The target was ribosomal protein S6 from Harpellales, a component of the small ribosomal subunit. Its site spanned a helix and the neighbouring strands, where hydrophobic patches lay among positively charged side chains.

Target sequence: MPLYEILSISKAGLHKIIMGDLLKQTATKVLDQGGAVRGFMRMSNDQPLPYKIRKDKIWQTNGMYWAFHFYSNPTVANNLLIEMRKDDRVLRANLVKVGDKLNDYIKLKDKTIMPSV

The binder was an antibody Fv that started as: VH: QVQLVQSGAEVKKPGSSVKVSCKASGYTFDDYDIHWVRQAPGQGLEWMGIIYTFFDVAYYNQRFKGRVTITADESTSTAYMELSSLRSEDTAVYYCARSPYGDYYFDYWGQGTLVTVSS VL: DIVMTQTPLSLSVTPGQPASISCRSSQSLLFSFGYNSLHWYLQKPGQSPQLLIYKASNRFSGVPDRFSGSGSGTDFTLKISRVEAEDVGVYYCMQSLILPRTFGQGTKLEIK

Predicted starting complex, target first:
Amino acid sequence: MPLYEILSISKAGLHKIIMGDLLKQTATKVLDQGGAVRGFMRMSNDQPLPYKIRKDKIWQTNGMYWAFHFYSNPTVANNLLIEMRKDDRVLRANLVKVGDKLNDYIKLKDKTIMPSV
Amino acid sequence: QVQLVQSGAEVKKPGSSVKVSCKASGYTFDDYDIHWVRQAPGQGLEWMGIIYTFFDVAYYNQRFKGRVTITADESTSTAYMELSSLRSEDTAVYYCARSPYGDYYFDYWGQGTLVTVSS
Amino acid sequence: DIVMTQTPLSLSVTPGQPASISCRSSQSLLFSFGYNSLHWYLQKPGQSPQLLIYKASNRFSGVPDRFSGSGSGTDFTLKISRVEAEDVGVYYCMQSLILPRTFGQGTKLEIK
């Protein structure tokens, strides 16, 4: 099973409980499909976006960046991505197989996200 | 000055519950995650679960599913682990430990809490 | 779950001599290039575990330079170049690649 990363931008200002439910939902989807979870990473606090994002007819100017690392088959990973992109709490989500593609995620981190050590 | 200070030792009867606290100081509580690890007498270390403090979401080792609840209170910088339906096999020292974001090594540990389960 | 296997389980060393502890995982712990999700802890008698080495080869703050970690993928080694009396205790490796996190069985280091 490949290792995947989903880099997500969530709406700013969401309560911890609402964000926790989102994270629980995503991990449960992987686990229920026979995958494995590495963990979650907060990549930023709420911060201005490099450009406005329209979600549900509302322009969003701020967001919070986070990552989810998990193992699954490609079908589960793609289905999770599709579900996340439909979620009202999620402004953007991108799926990458971990490895050489991690460098493409670093470009996004370097501009707007406080790195984790 | 990072410290994780745990609640005192407890003696419990089989079938009861125990709740161990872990008070953090010397850092911003929501910037690190909290793990719980136990060690039975003369045995190795066993990971019980994590709480992602910023997101207020916990994940558990499946061995403890249904019996372990891990919570945190940012306002008091305190994490809690509750173990229910106690058995004699749950006699152990229970540790809390923190990890930085995205890196899941345990850089600081609490002093441990001995929980003894006996009739 | 990822199974972590330590060898030896017990090690008796004359002070000043080197020591070597092996840790093997049931699957690769490599997360990304140069990032192995393998960490080493020491539990001294009567104490909590303490971090020695993180990400296979990085010494934690305050850890003497006689401790070193190496390895990648599935095979990892902790070395102590010159064992001192204060190094007595149980050494654990831990994987953090996936949930649940898992430890090796421990290696007890004794002086003799």

Numbering ran sequentially along each chain, and binder residues are marked VH or VL, so unmarked residues are the target's. In the starting model, CDR-H2 lay between the helix bearing Lys16, Met19 and Leu23 and the strand bearing Phe40 and Arg42, while the VL loops gathered around Arg38. All structures and outcomes here were computed predictions, and none was tested experimentally.

The first design changed VH phenylalanine 55 to arginine and VH tyrosine 104 to asparagine, and the modelled interface deteriorated sharply. In the parent, meaning the best design so far, VH Phe55 of CDR-H2 had nestled among Met19, Leu23, Arg42 and Met64. VH Tyr104 of CDR-H3 had leaned on Arg38 and hydrogen-bonded to the Phe40 backbone. The variant could not be placed reliably, so its contacts were unknown.

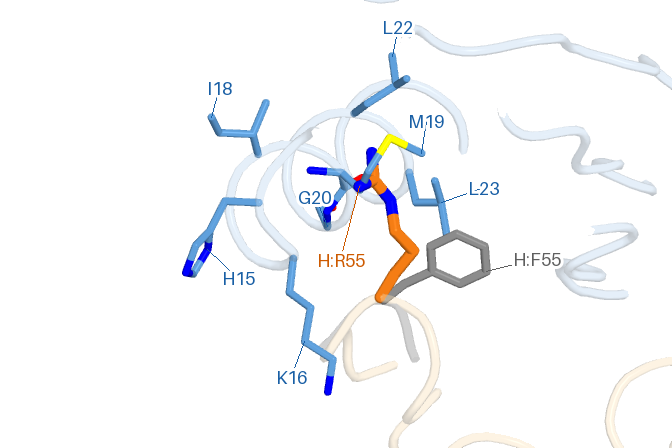
VH phenylalanine 55 to arginine, overlaid on the parent's pose, with the old side chain gray, the new one orange and target residues including Met19 and Leu23 blue. In every panel, a dashed line is a polar contact in that particular model; some don't hold up in repeat predictions, and the text doesn't count them.

With VH phenylalanine 55 to asparagine alone, the modelled interface again deteriorated severely. No dependable pose emerged, but a small polar amide would probably cover the methionine and leucine patch poorly compared with an aromatic ring.

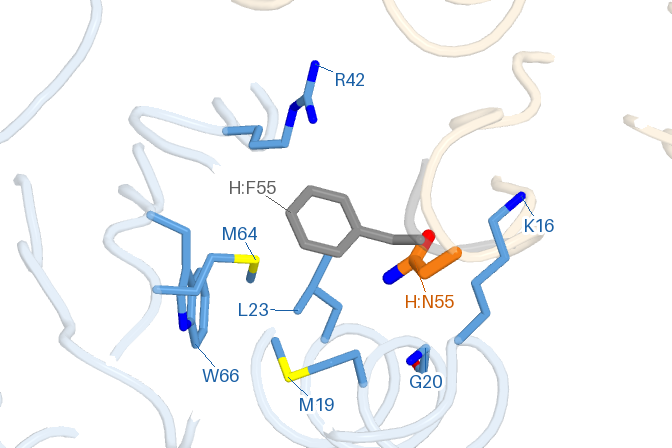
VH phenylalanine 55 to asparagine, overlaid on the parent's pose near Met19, Leu23, Arg42 and Met64.

Changing VL phenylalanine 31 to aspartate caused a large deterioration of the modelled interface. This CDR-L1 ring had rested against Leu3, Arg38, His69 and Val98, and the variant's position was uncertain. An acid might seem a natural partner for Arg38, but nonpolar coverage apparently mattered more here.

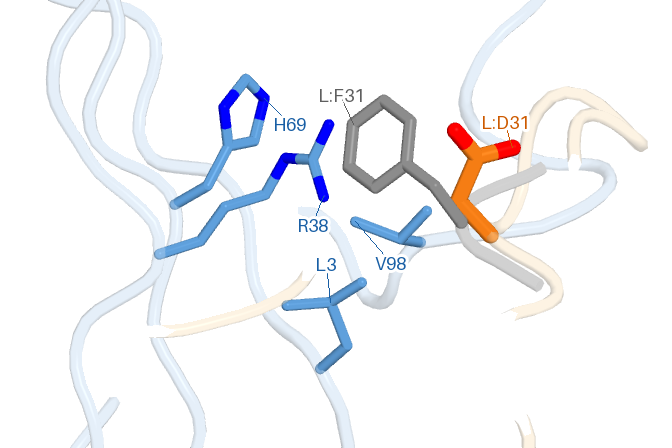
VL phenylalanine 31 to aspartate, overlaid on the parent's pose among Leu3, Arg38, His69 and Val98.

The next design combined VH tyrosine 52 to arginine with VL isoleucine 98 to leucine, and its modelled interface deteriorated greatly. VH Tyr52 of CDR-H2 had met Phe40, while VL Ile98 of CDR-L3 had fitted against Ala36, Val37 and Tyr71. Added positive charge near a basic site or altered branching could have been responsible, and there was no trustworthy pose to consult.

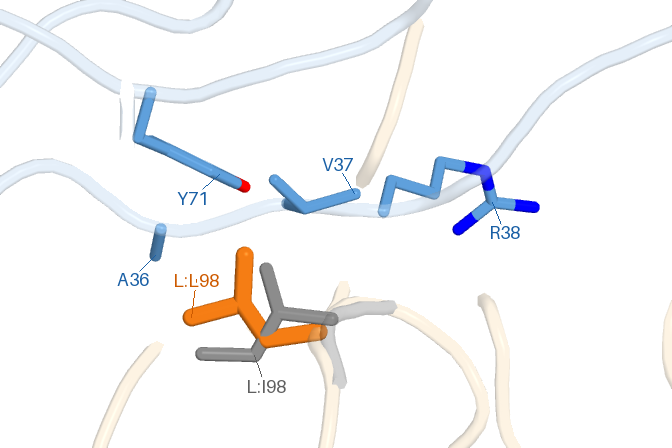
VL isoleucine 98 to leucine, overlaid on the parent's pose beside Ala36, Val37 and Tyr71.

When VH tyrosine 52 to serine was paired with VL serine 96 to glutamate, the modelled interface deteriorated steeply. The binder had no reliable placement. Serine lacked the ring that had touched Phe40, and glutamate may have crowded the spot in CDR-L3 where VL Ser96 made a backbone hydrogen bond to Arg38. The two effects could not be separated.

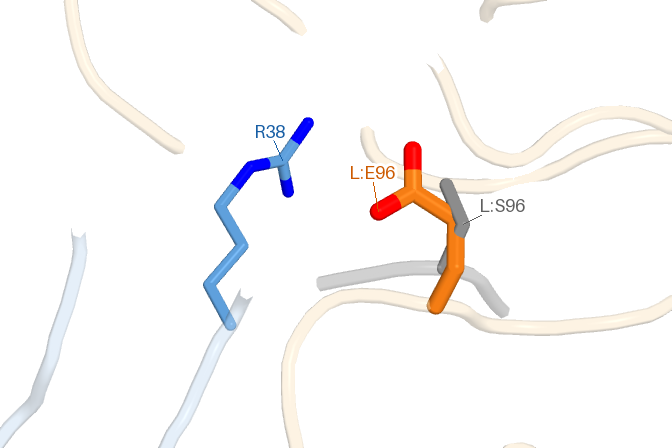
VL serine 96 to glutamate, overlaid on the parent's pose next to Arg38.

VL phenylalanine 31 to glutamate, together with VL isoleucine 98 to valine, made the modelled interface deteriorate sharply. One replacement put a charge where the ring had met Leu3 and His69, and the other shortened the side chain facing Val37 and Tyr71. The pose was too uncertain to interpret.

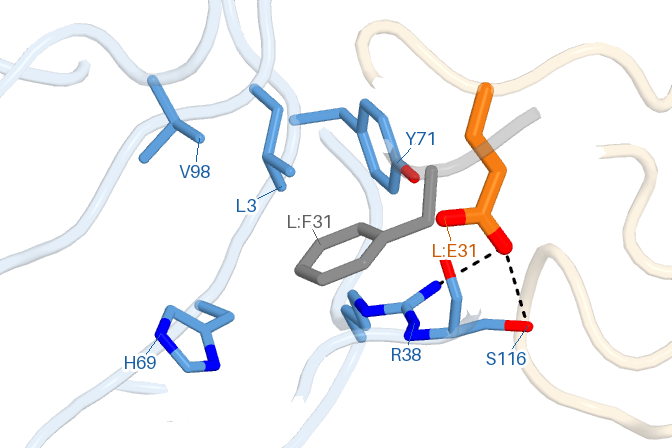
VL phenylalanine 31 to glutamate, with Leu3, Arg38, His69 and Tyr71.

VL phenylalanine 31 to glutamate was then made alone, and the modelled interface still deteriorated severely, again without a credible pose. Glutamate was therefore enough to cause a large loss, probably for the same reason as aspartate. The effect of valine at VL 98 remained unknown.

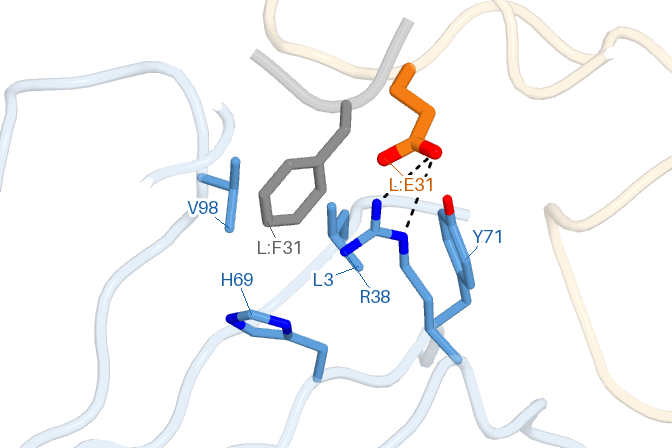
VL phenylalanine 31 to glutamate, near Leu3, Arg38, His69 and Val98.

With VH tyrosine 52 to phenylalanine, the modelled interface improved. Without its hydroxyl, the ring kept Phe40 and also reached Gly39. Nearby, VH Phe55 gained Phe40, Met41 and Trp66 while leaving Met64, and VH Tyr59 lost touch with Phe40. The gain may have come from CDR-H2 settling differently against the strands. This design became the parent.

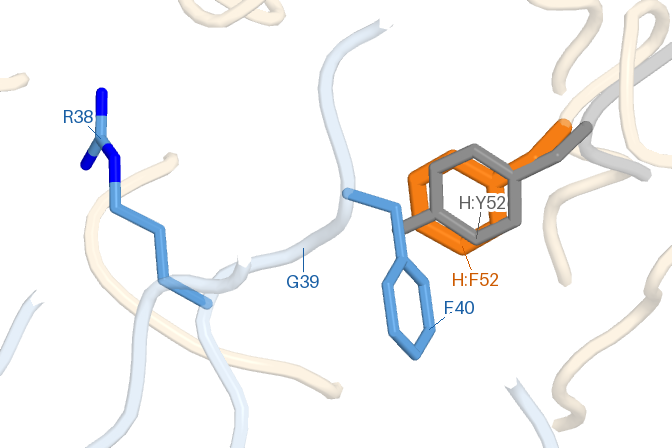
VH tyrosine 52 to phenylalanine, beside Arg38, Gly39 and Phe40.

On that parent, VL phenylalanine 31 to leucine made the modelled interface deteriorate. Leucine kept Leu3 and picked up Tyr71, but gave up Arg38 and His69. The loss was milder than with the acids, suggesting that hydrophobic character supplied part of what the position needed and a broad, flat ring supplied more.

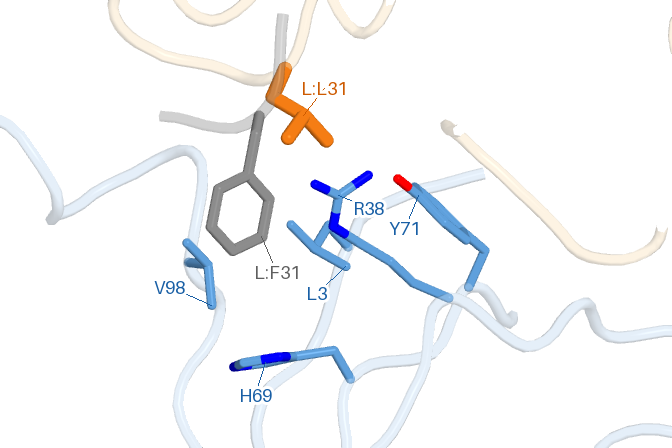
VL phenylalanine 31 to leucine, among Leu3, Arg38, His69 and Tyr71.

Another design returned VH phenylalanine 52 to tyrosine and changed VH tyrosine 59 to leucine, and the modelled interface improved greatly. VH Tyr52 lay against Phe40 and now hydrogen-bonded to its backbone. VH Leu59, also in CDR-H2, touched Ala27 and Phe40, where the parent's tyrosine had reached only Ala27. VH Phe55 traded Phe40 and Met41 for Met64, and VH Gly102 lost a backbone hydrogen bond to Arg38.

This design became the parent. It differed from the start only by VH Leu59, so its advantage over the start belonged to that replacement. The compact leucine plausibly fitted better between helix and strand, letting VH Tyr52 use its hydroxyl.

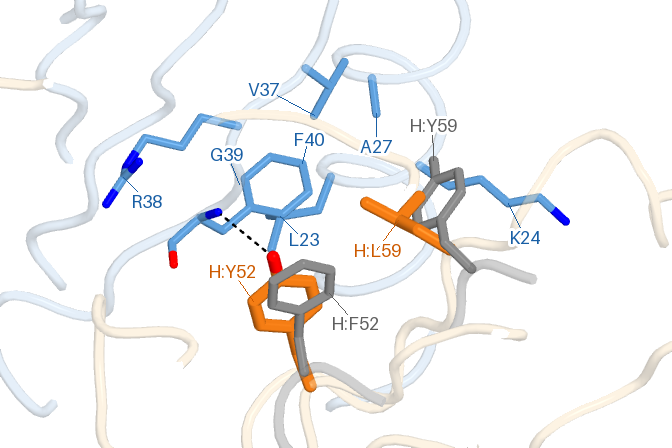
VH tyrosine 59 to leucine and VH phenylalanine 52 to tyrosine, with Leu23, Ala27, Gly39 and Phe40.

Combining VH tyrosine 52 to phenylalanine with VH tyrosine 101 to alanine left the modelled interface essentially unchanged. The hydrogen bond from VH 52 to Phe40 disappeared, as did the contact between VH 101 of CDR-H3 and Arg42. New contacts from VH Phe52 to Gly39 and from VH Phe55 to Phe40 and Met41 may have compensated. The parent was retained.

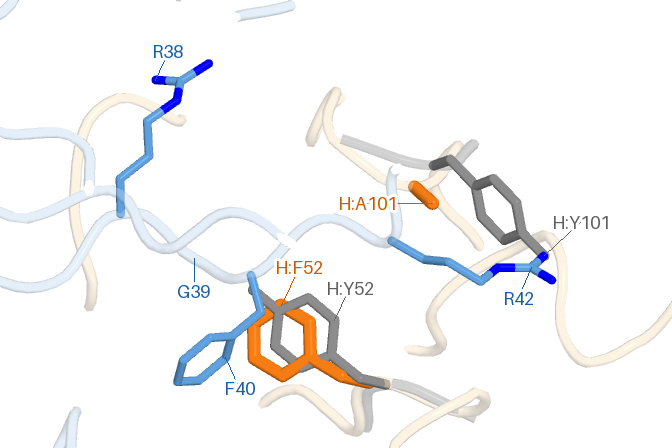
VH tyrosine 52 to phenylalanine and VH tyrosine 101 to alanine, near Gly39, Phe40 and Arg42.

After VL phenylalanine 31 to asparagine and VL isoleucine 98 to phenylalanine, the modelled interface deteriorated heavily. No clear placement was found. Losing the ring against Leu3, Arg38 and His69 fitted the earlier results at VL 31, although extra bulk against Ala36, Val37 and Tyr71 could also have contributed.

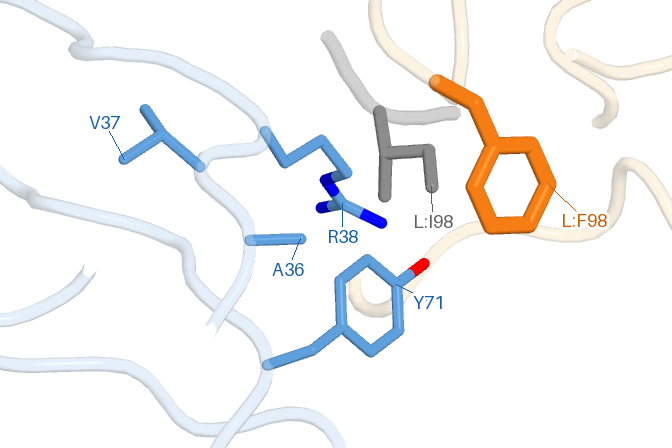
VL isoleucine 98 to phenylalanine, beside Ala36, Val37 and Tyr71.

A design carrying VL phenylalanine 31 to leucine and VL phenylalanine 33 to leucine saw the modelled interface deteriorate. VL Leu31 held only Arg38. VL Phe33, also in CDR-L1, had lain against Tyr105 and Lys109, whereas its replacement found no lasting partner. Since leucine at VL 31 had already been unfavorable alone, the cost at VL 33 was unclear.

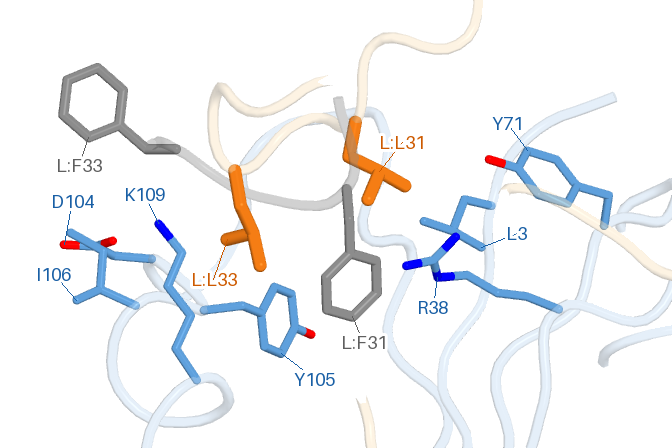
VL phenylalanines 31 and 33 to leucine, with Leu3, Arg38, Tyr105 and Lys109.

In CDR-H1, VH aspartate 30 to glutamine came with VH aspartate 31 to tryptophan, and the modelled interface deteriorated. The aspartates had formed salt bridges with Lys16 and Arg42, respectively. Glutamine merely grazed Arg42, and tryptophan lay against it. That packing apparently did not repay the lost charge pairing.

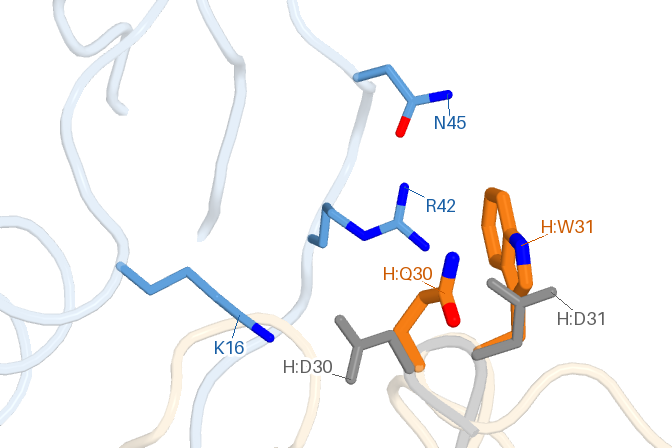
VH aspartate 30 to glutamine and VH aspartate 31 to tryptophan, near Lys16, Arg42 and Asn45.

VL leucine 30 to isoleucine plus VL arginine 101 to glutamate brought a large deterioration of the modelled interface. VL Leu30 of CDR-L1 had only brushed Tyr71 and Tyr105, while VL Arg101 of CDR-L3 had hydrogen-bonded to the Arg38 backbone. Neither new residue held a contact, and VH Tyr52 lost its hydrogen bond to Phe40. Glutamate, unable to donate a hydrogen bond to a backbone carbonyl, seemed the likelier cause, but was not tested alone.

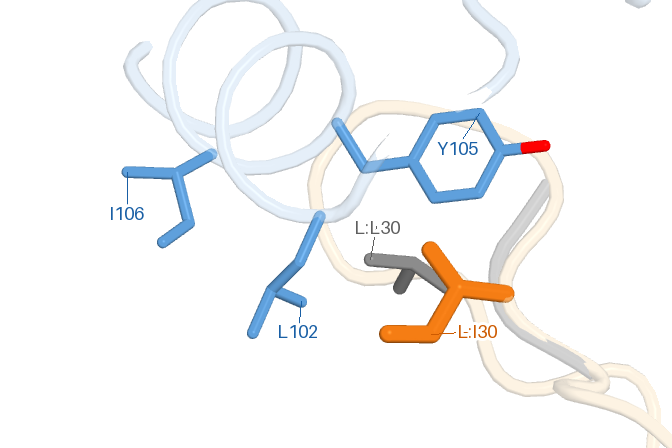
VL leucine 30 to isoleucine, with Leu102, Tyr105 and Ile106.

When VH tyrosine 101 to leucine was joined by VL asparagine 58 to histidine, the modelled interface improved. VH Leu101 rested on Arg42 as tyrosine had, and VL 58 in CDR-L2 had no persistent target contact before or after. VH Tyr104 newly touched Gly39. These small differences did not clearly explain the gain or assign it to either replacement, and both were carried forward.

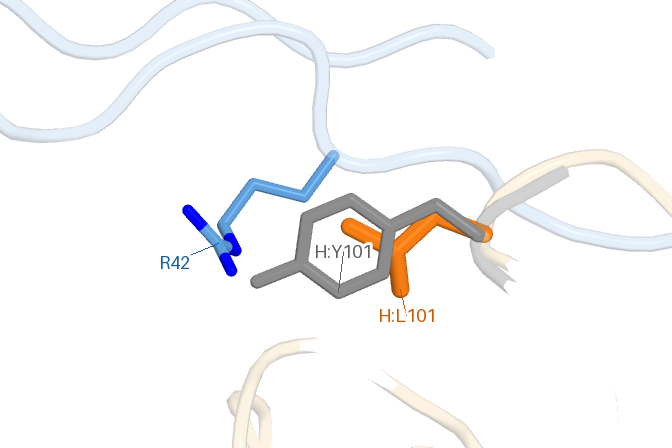
VH tyrosine 101 to leucine, next to Arg42.

With VL leucine 99 to glutamine, the modelled interface held roughly steady. This CDR-L3 residue lost its packing against Val37 but kept the hydrogen bond between their backbones, suggesting that the main chain mattered most here. The parent stayed.

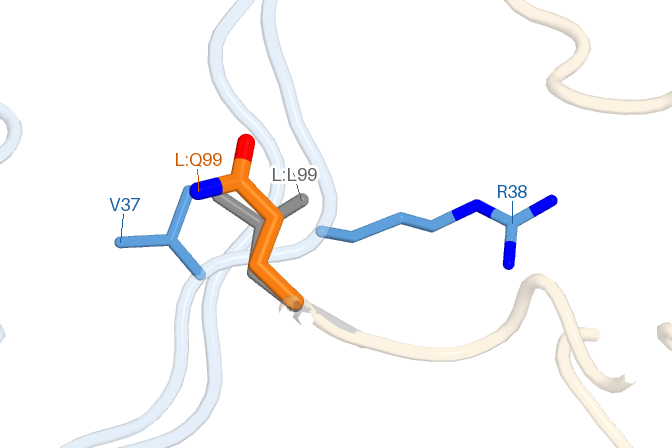
VL leucine 99 to glutamine, beside Val37 and Arg38.

The best design overall carried VH tyrosine 59 to leucine, VH tyrosine 101 to leucine and VL asparagine 58 to histidine. Its modelled interface was greatly improved over the start and was predicted with confidence.

Its sequence was: VH: QVQLVQSGAEVKKPGSSVKVSCKASGYTFDDYDIHWVRQAPGQGLEWMGIIYTFFDVALYNQRFKGRVTITADESTSTAYMELSSLRSEDTAVYYCARSPLGDYYFDYWGQGTLVTVSS VL: DIVMTQTPLSLSVTPGQPASISCRSSQSLLFSFGYNSLHWYLQKPGQSPQLLIYKASHRFSGVPDRFSGSGSGTDFTLKISRVEAEDVGVYYCMQSLILPRTFGQGTKLEIK

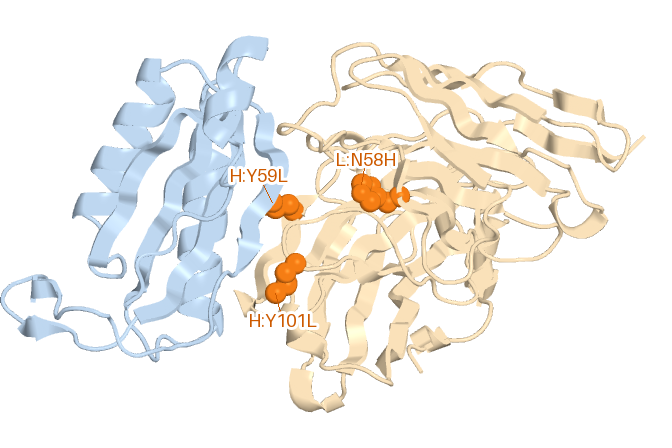
The whole final complex, with the target pale blue, the binder pale orange and the side chains that differ from the start as orange spheres.

Taken together, the predictions favored hydrophobic coverage of the helix and strands, led by phenylalanine at VH 55 against Met19 and Leu23 and at VL 31 against Leu3, Arg38 and His69. Beside Phe40 they favored leucine over tyrosine at VH 59 and accepted either tyrosine or phenylalanine at VH 52. The better models also kept acids at VH 30, 31 and 74 facing Lys16 and Arg42, isoleucine at VL 98, and hydrogen bonds to the target's backbone from VH Tyr104 and VL Arg101, although none of these was tested singly. The side chains at VH 101 and VL 99 appeared more forgiving. The predictions disfavored polar or charged replacements for the rings at VH 55 and VL 31, and even leucine at VL 31. Despite the site's positive charge, they also disfavored every design that added an acid around Arg38.